The target is the endoribonuclease YbeY from unclassified Gammaproteobacteria, and the sequence shown may be one domain of it.
Target sequence: MNNLDLEVIIQNNSLSDYIPSIKKISSWLGHIPDRMIDKYVTIRIVDELESKDINLRYRKIDRATNVLAFPSGNMALVEIEEALPLGDLVICAPLLEKEAISENKTLDSHWAHILIHGILHLIGYDHEQPLKADIMEDLESRILLEIGFDDPYS
Starting binder, 83 residues: SDELDREIARMAAMGTDELRAFAGGDAEKLKALYLLVFLRLKEVVEEARRSGSAETKALVETNKKAAKNLYVVSRQVIYEARN
All structures and all effects of sequence changes described here are inferred from a structure prediction model, not measured, and whether any of these designs really binds is unknown.

Trial 1 combines three mutations in the starting design, which serves as the first parent sequence: Leu41 to Gln, Lys68 to His and Arg75 to Phe. Leu41, on the binder's third helix, packs on the target's Ile80. On the fourth helix, Lys68 pairs with the target's Glu7 and lies against its Ile9 and Tyr40, while Arg75 forms a salt bridge with the target's Asp88. Put simply, the triple mutation is predicted to make this binder stick to the target much less tightly, and the parent sequence is kept. The model no longer places the binder with confidence, so no new contacts can be read. A likely factor is the loss of positive charge opposite Asp88, though the three changes cannot be separated.

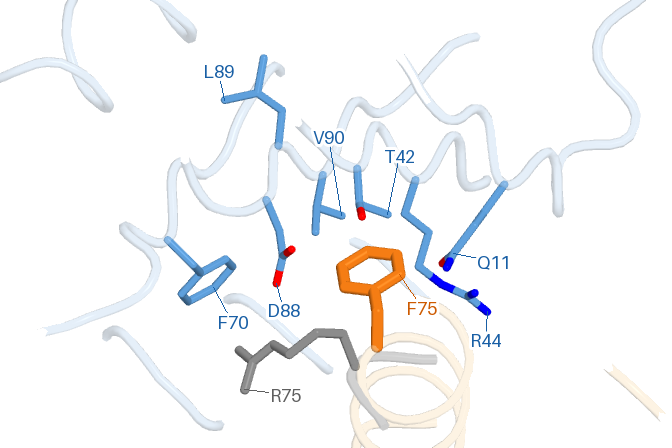
Arg75 to Phe laid onto the parent pose, with the old side chain in gray, the new one in orange and target residues including Thr42, Phe70 and Asp88 in blue. The close-ups each come from a single predicted structure, whose polar contacts are dashed; the description keeps to bonds found in a majority of the models.

Trial 2 pairs Leu41 to Val with Lys68 to Glu. In the parent sequence, Leu41 covers the target's Ile80, and Lys68 reaches the target's Glu7, Ile9 and Tyr40. Introducing both mutations into the binder is predicted to decrease its affinity for the target by a large margin, and neither is carried forward. The binding position becomes uncertain. Glu68 would set a negative charge near the negative Glu7 of the target, which probably contributes, but the change at position 41 is not tested apart from it.

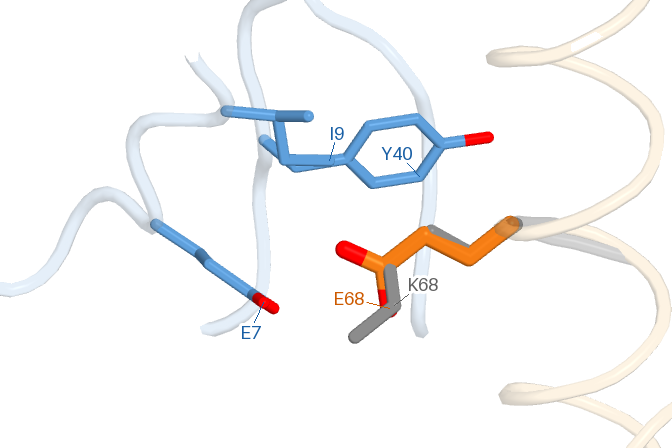
Lys68 to Glu laid onto the parent pose, with the target's Glu7, Ile9 and Tyr40.

Trial 3 makes a single mutation, Tyr71 to Ala, on the fourth helix. Tyr71 packs on the target's Tyr40 and Pro85 and hydrogen-bonds to its Asp88. Following this mutation, the complex with the target is predicted to be far less stable, and Tyr71 stays in the parent sequence. No trustworthy placement remains from which to read contacts at Ala71. Because nothing else changes, the loss belongs to this position: alanine has neither the aromatic ring nor the hydroxyl group of tyrosine, and probably cannot replace either contribution.

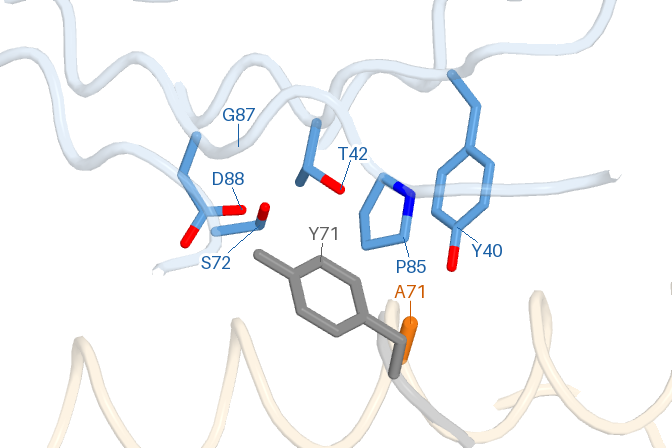
Tyr71 to Ala laid onto the parent pose, with target residues including Tyr40, Pro85 and Asp88.

Trial 4 returns to position 75 with one mutation, Arg75 to Tyr. The arginine packs on the target's Asp88 and forms a salt bridge with it. With Tyr75 in place, the binder is predicted to underperform the parent sequence by a wide margin, so the arginine is retained. The model gives no dependable arrangement for the new side chain. Tyrosine is large and polar at its tip but carries no positive charge, so the missing partner for Asp88 is the likeliest reason.

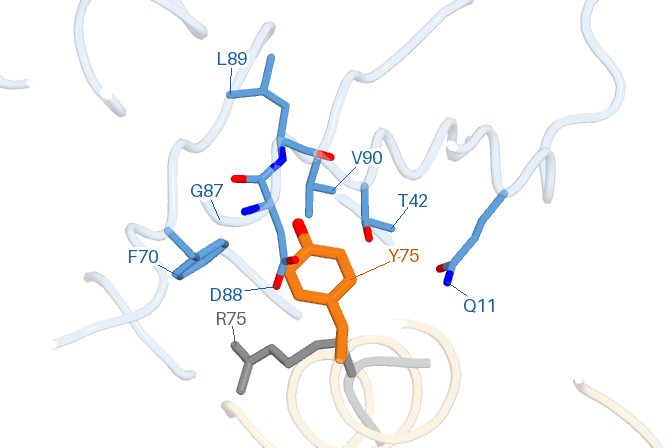
Arg75 to Tyr laid onto the parent pose, with target residues including Thr42, Phe70 and Asp88.

Trial 5 joins Val45 to Thr, Tyr71 to Lys and Arg75 to His. Val45, on the third helix, packs on the target's Ile80 and Glu82. Tyr71 sits against the target's Tyr40 and Pro85 and hydrogen-bonds to Asp88, which also pairs with Arg75. Put simply, this combination is predicted to make the binder stick to the target much less tightly, and all three mutations are dropped. The interface cannot be modelled with confidence. Lys71 brings a charge but no aromatic ring to face Tyr40 and Pro85, which may matter here, although the individual effects remain mixed.

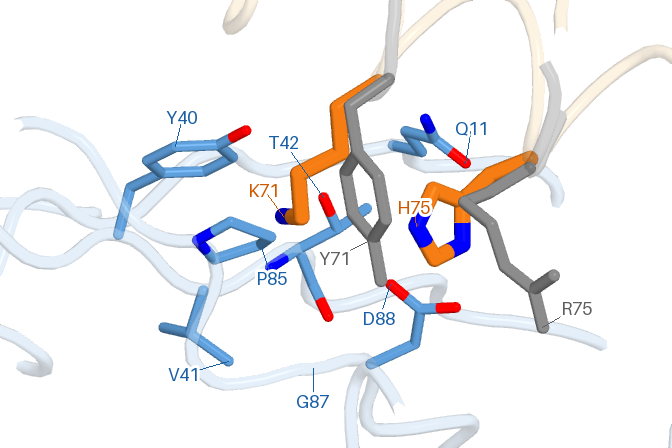
Tyr71 to Lys and Arg75 to His laid onto the parent pose, with target residues including Tyr40, Pro85 and Asp88.

Trial 6 tests Tyr79 to Asp, near the end of the fourth helix. Tyr79 packs on the target's Arg44, Ile54, Phe70, Asp88 and Val90. It also hydrogen-bonds to Asp88, and its backbone hydrogen-bonds to the target's Arg57. Introducing Asp79 into the binder is predicted to decrease its affinity for the target greatly, and the parent sequence stands. No reliable contacts are left to describe. The small, charged aspartate is probably a poor substitute for an aromatic ring among Ile54, Phe70 and Val90.

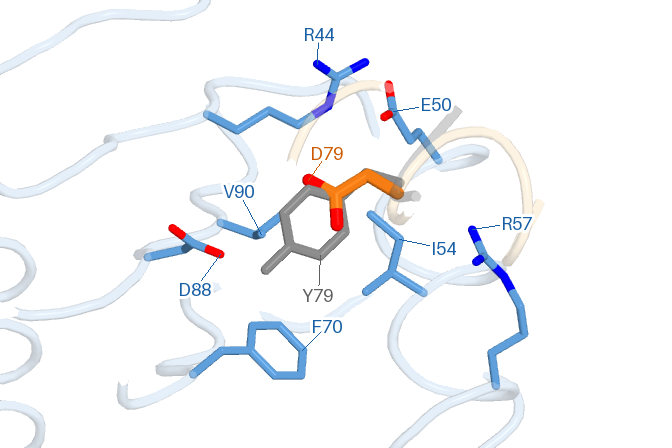
Tyr79 to Asp laid onto the parent pose, with target residues including Arg44, Ile54, Phe70 and Val90.

Trial 7 couples Leu41 to Phe with Lys68 to Thr. Leu41 rests on the target's Ile80, and Lys68 combines its salt bridge to the target's Glu7 with packing on Ile9 and Tyr40. Following these two mutations, the complex with the target is predicted to be far less stable, and neither enters the parent sequence. The pose is too uncertain to show what Phe41 or Thr68 would touch. Threonine is short and uncharged, so it likely leaves Glu7 unpaired; the part played by Phe41 is unresolved.

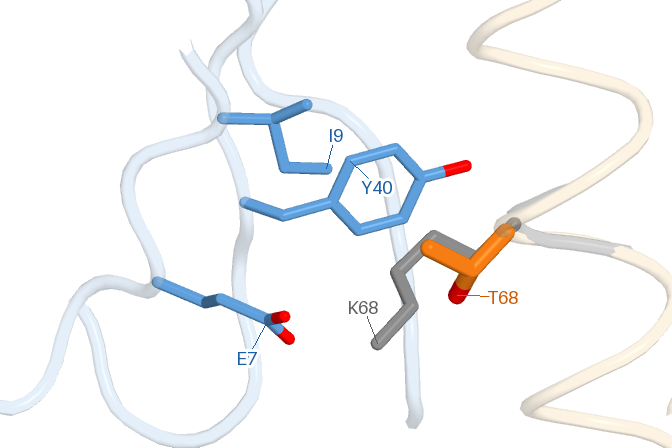
Lys68 to Thr laid onto the parent pose, with the target's Glu7, Ile9 and Tyr40.

Trial 8 brings together Leu41 to Met, Lys68 to Gln and Ile78 to Val. The first two positions contact the target's Ile80 and its Glu7, Ile9 and Tyr40, respectively. Ile78, on the fourth helix, contributes a hydrogen bond from its backbone to the target's Arg57. With all three mutations in place, the binder is predicted to underperform the parent sequence heavily, and none is kept. Again the model settles on no firm arrangement. Gln68 is polar but neutral, so the lost charge opposite Glu7 is a plausible cause, not an isolated one.

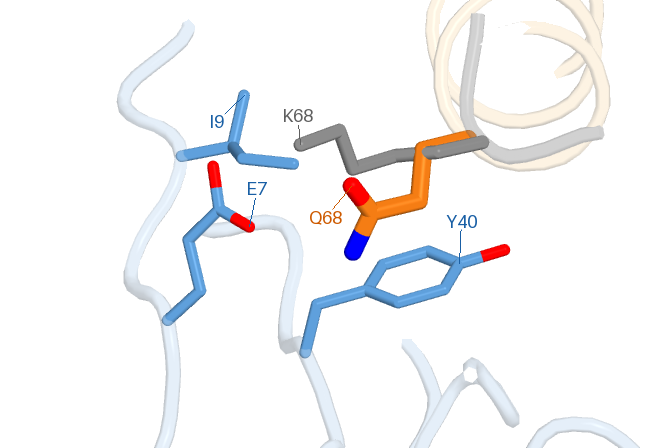
Lys68 to Gln laid onto the parent pose, with the target's Glu7, Ile9 and Tyr40.

Trial 9 combines Phe38 to Met with Tyr79 to Asn. Phe38, on the third helix, packs on the target's Val78, Ile80 and Leu84. Tyr79 occupies the patch formed by the target's Arg44, Ile54, Phe70, Asp88 and Val90. Put simply, the pair is predicted to make this binder stick to the target much less tightly, and both original residues remain. The new contacts cannot be assigned. Asparagine is small and polar, a probable handicap in the patch around Phe70, but the trial does not separate it from Met38.

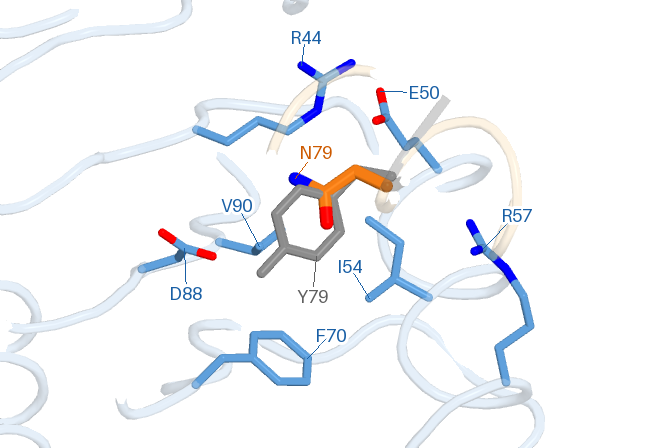
Tyr79 to Asn laid onto the parent pose, with target residues including Arg44, Ile54, Phe70 and Val90.

Trial 10 introduces Tyr34 to Phe, Leu41 to Arg and Lys64 to Glu. Tyr34 packs on the target's Met75 and Leu41 on its Ile80, both from the third helix. Lys64, on the fourth, forms a salt bridge with the target's Asp38 and packs on Glu82 and Ala83. Introducing these mutations into the binder is predicted to decrease its affinity for the target sharply, and the parent sequence is unchanged. The model finds no secure placement. Glu64 would face acidic Asp38 and Glu82, so charge repulsion is a reasonable suspect among the three changes.

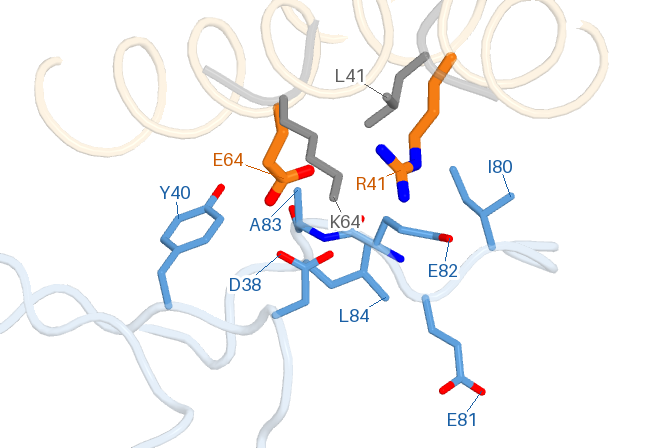
Lys64 to Glu and Leu41 to Arg laid onto the parent pose, with target residues including Asp38, Ile80 and Glu82.

Trial 11 makes the single mutation Glu80 to Asp, at the end of the fourth helix. Glu80 forms a salt bridge with the target's Arg44. Following this mutation, the complex with the target is predicted to be far more stable, and Asp80 joins the parent sequence. The salt bridge to Arg44 persists. Elsewhere, the binder's Arg49 now pairs with the target's Glu82, Lys64 packs on Asp38 and Tyr71 packs on Thr42. Aspartate keeps the negative charge on a shorter side chain, which fits the retained pairing but does not by itself explain so large a gain.

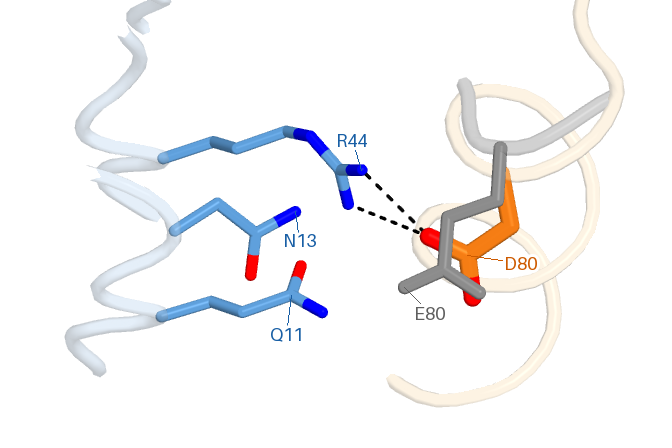
Glu80 to Asp, with the target's Gln11, Asn13 and Arg44.

Trial 12 starts from this updated parent sequence and tests Lys42 to His on the third helix. Lys42 forms a salt bridge with the target's Glu79 and packs on Ile80. With His42 in place, the binder is predicted to underperform the parent sequence by a large margin, and Lys42 is retained. Confidence in the binding position is lost. Histidine is mostly uncharged at neutral pH, so a weakened pairing with Glu79 is the likely reason.

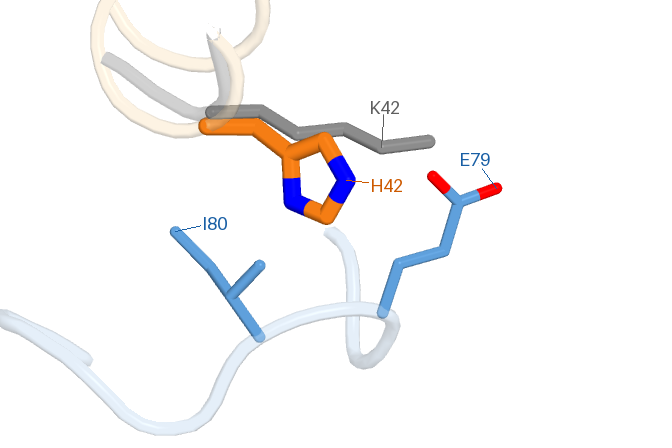
Lys42 to His laid onto the parent pose, with the target's Glu79 and Ile80.

Trial 13 combines Ile78 to Glu with Tyr79 to Phe. Ile78 offers the target's Arg57 a backbone hydrogen bond, while Tyr79 packs among Arg44, Ile54, Phe70, Asp88 and Val90 and hydrogen-bonds to Asp88. Put simply, the double mutation is predicted to make this binder stick to the target more tightly, a plain improvement, and both changes are carried forward. Glu78 keeps the backbone bond and adds a hydrogen bond and packing to the target's Tyr58. Phe79 holds the same patch and also meets Tyr58, but loses the bond to Asp88; Lys64 no longer packs on Asp38. Keeping an aromatic ring at position 79 probably helps, though credit cannot be divided between the two.

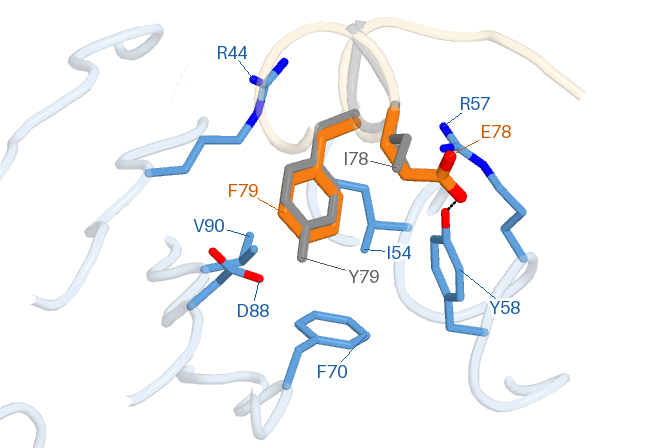
Tyr79 to Phe and Ile78 to Glu, with target residues including Ile54, Arg57, Tyr58 and Phe70.

Trial 14 applies Phe38 to Leu, Lys68 to Phe and Asp80 to Ser to the new parent sequence. Phe38 packs on the target's Val78, Ile80 and Leu84; Lys68 contacts Glu7, Ile9 and Tyr40; Asp80 pairs with Arg44. Introducing these mutations into the binder is predicted to decrease its affinity for the target severely, and none is adopted. No contacts can be stated with confidence. Phe68 and Ser80 each remove a charge that has an opposite partner on the target, a likely but unseparated cause.

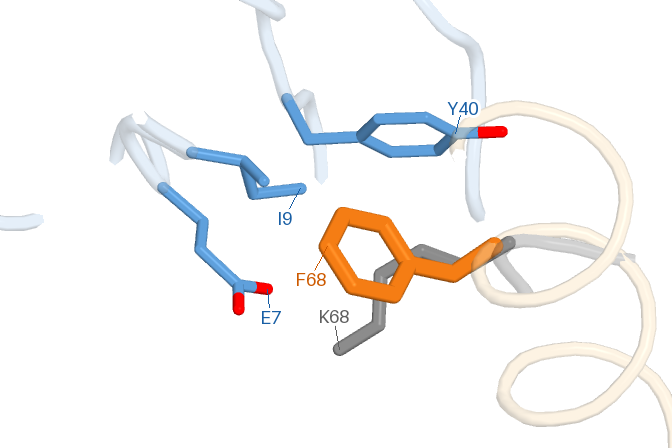
Lys68 to Phe laid onto the parent pose, with the target's Glu7, Ile9 and Tyr40.

Trial 15 comprises Phe38 to Ser, Lys64 to Tyr and Lys68 to Leu. These replace an aromatic contact with the target's Val78, Ile80 and Leu84, and two lysines that pair with its Asp38 and Glu7. Following the three mutations, the complex with the target is predicted to be far less stable, and the parent sequence holds. Here the binder docks differently: Ser38 hydrogen-bonds to the target's Tyr40 and packs on Pro85, Tyr64 packs on Arg44, Ile54 and Val90, and Leu68 on Tyr58 and Phe70. The new nonpolar and aromatic side chains seemingly take over the patch that Phe79 fills in the parent sequence.

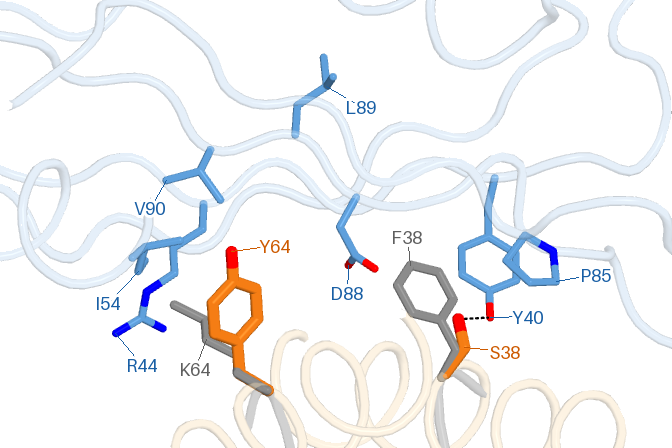
Phe38 to Ser and Lys64 to Tyr, with the old binder laid onto the new pose and target residues including Tyr40, Arg44, Ile54 and Pro85.

Trial 16 unites Phe38 to Met, Glu46 to Leu and Ser74 to Trp. Phe38 packs on the target's Val78, Ile80 and Leu84; Glu46, on the third helix, has no steady target contact, and Ser74, on the fourth, only grazes Met75. With these mutations in place, the binder is predicted to outperform the parent sequence plainly, and all three are carried forward. Met38 makes only a marginal contact with Leu84, and neither Leu46 nor Trp74 touches the target steadily. Lys42 gains packing on Glu79, Val45 on Ile80 and Tyr71 on Asp88, while Lys31, Tyr34 and Tyr71 all lose Met75. These contacts do not clearly explain the gain.

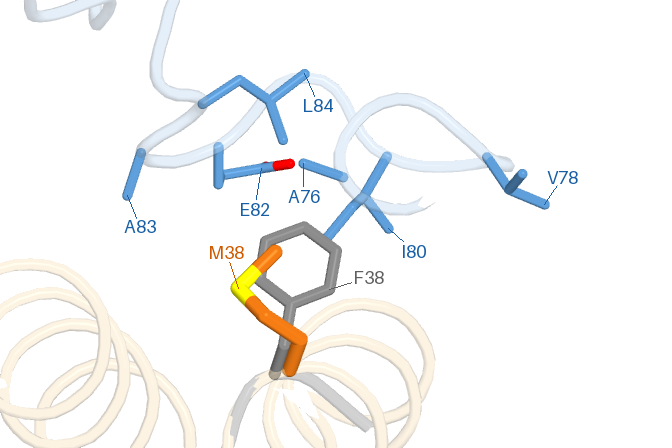
Phe38 to Met, with target residues including Val78, Ile80 and Leu84.

Trial 17 pairs Lys42 to Glu with Arg75 to Gln. Lys42 forms a salt bridge with the target's Glu79 and packs on Ile80, and Arg75 pairs with Asp88. Put simply, the two mutations are predicted to make this binder stick to the target much less tightly, and both are rejected. The model offers no confident placement. Glu42 would bring like charges together at Glu79, and Gln75 would leave Asp88 without its positive partner; either could contribute.

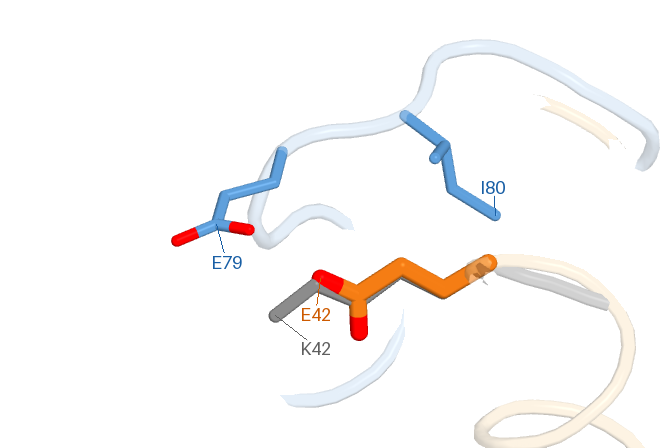
Lys42 to Glu laid onto the parent pose, with the target's Glu79 and Ile80.

The overall best is the design from trial 16, which carries Phe38 to Met, Glu46 to Leu, Ser74 to Trp, Ile78 to Glu, Tyr79 to Phe and Glu80 to Asp, and is predicted to bind far better than the starting design.
Final binder: SDELDREIARMAAMGTDELRAFAGGDAEKLKALYLLVMLRLKEVVLEARRSGSAETKALVETNKKAAKNLYVVWRQVEFDARN

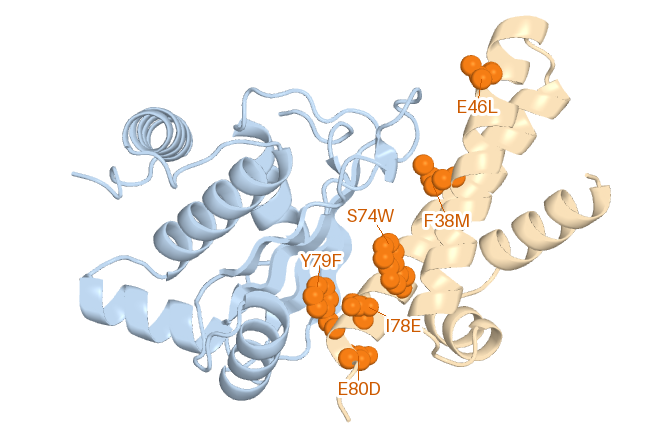
The whole final complex, with the target in pale blue, the binder in pale orange and the side chains that differ from the start as orange spheres.

Taken together, the predictions favor a binder that matches the target's acidic surface with positive charge and fills its nonpolar patch with an aromatic ring. Lys42, Arg49, Lys64, Lys68 and Arg75 face the target's Glu79, Glu82, Asp38, Glu7 and Asp88, respectively. The evidence is clearest at 42 and 75, where single mutations to histidine and tyrosine are predicted to be costly; every replacement of Lys64 or Lys68 also fares badly, but always in company. Arg49 is never tested. At position 80 the target's Arg44 calls for an acid, with aspartate favored over glutamate, although Asp80 also lies near the target's acidic Glu50.

Position 79 needs an aromatic side chain among Ile54, Tyr58, Phe70 and Val90: aspartate alone is predicted to be very damaging, while phenylalanine succeeds alongside Glu78. Position 71 favors tyrosine, whose loss to alanine is costly on its own. Leu41 and Val45 supply nonpolar contacts to Ile80, but their replacements are tested only in combinations. Position 38 is less settled, since methionine appears in both a losing and a winning combination. What the predictions advise against is acidic or neutral side chains opposite the target's acids, and small polar ones in the patch around Phe70.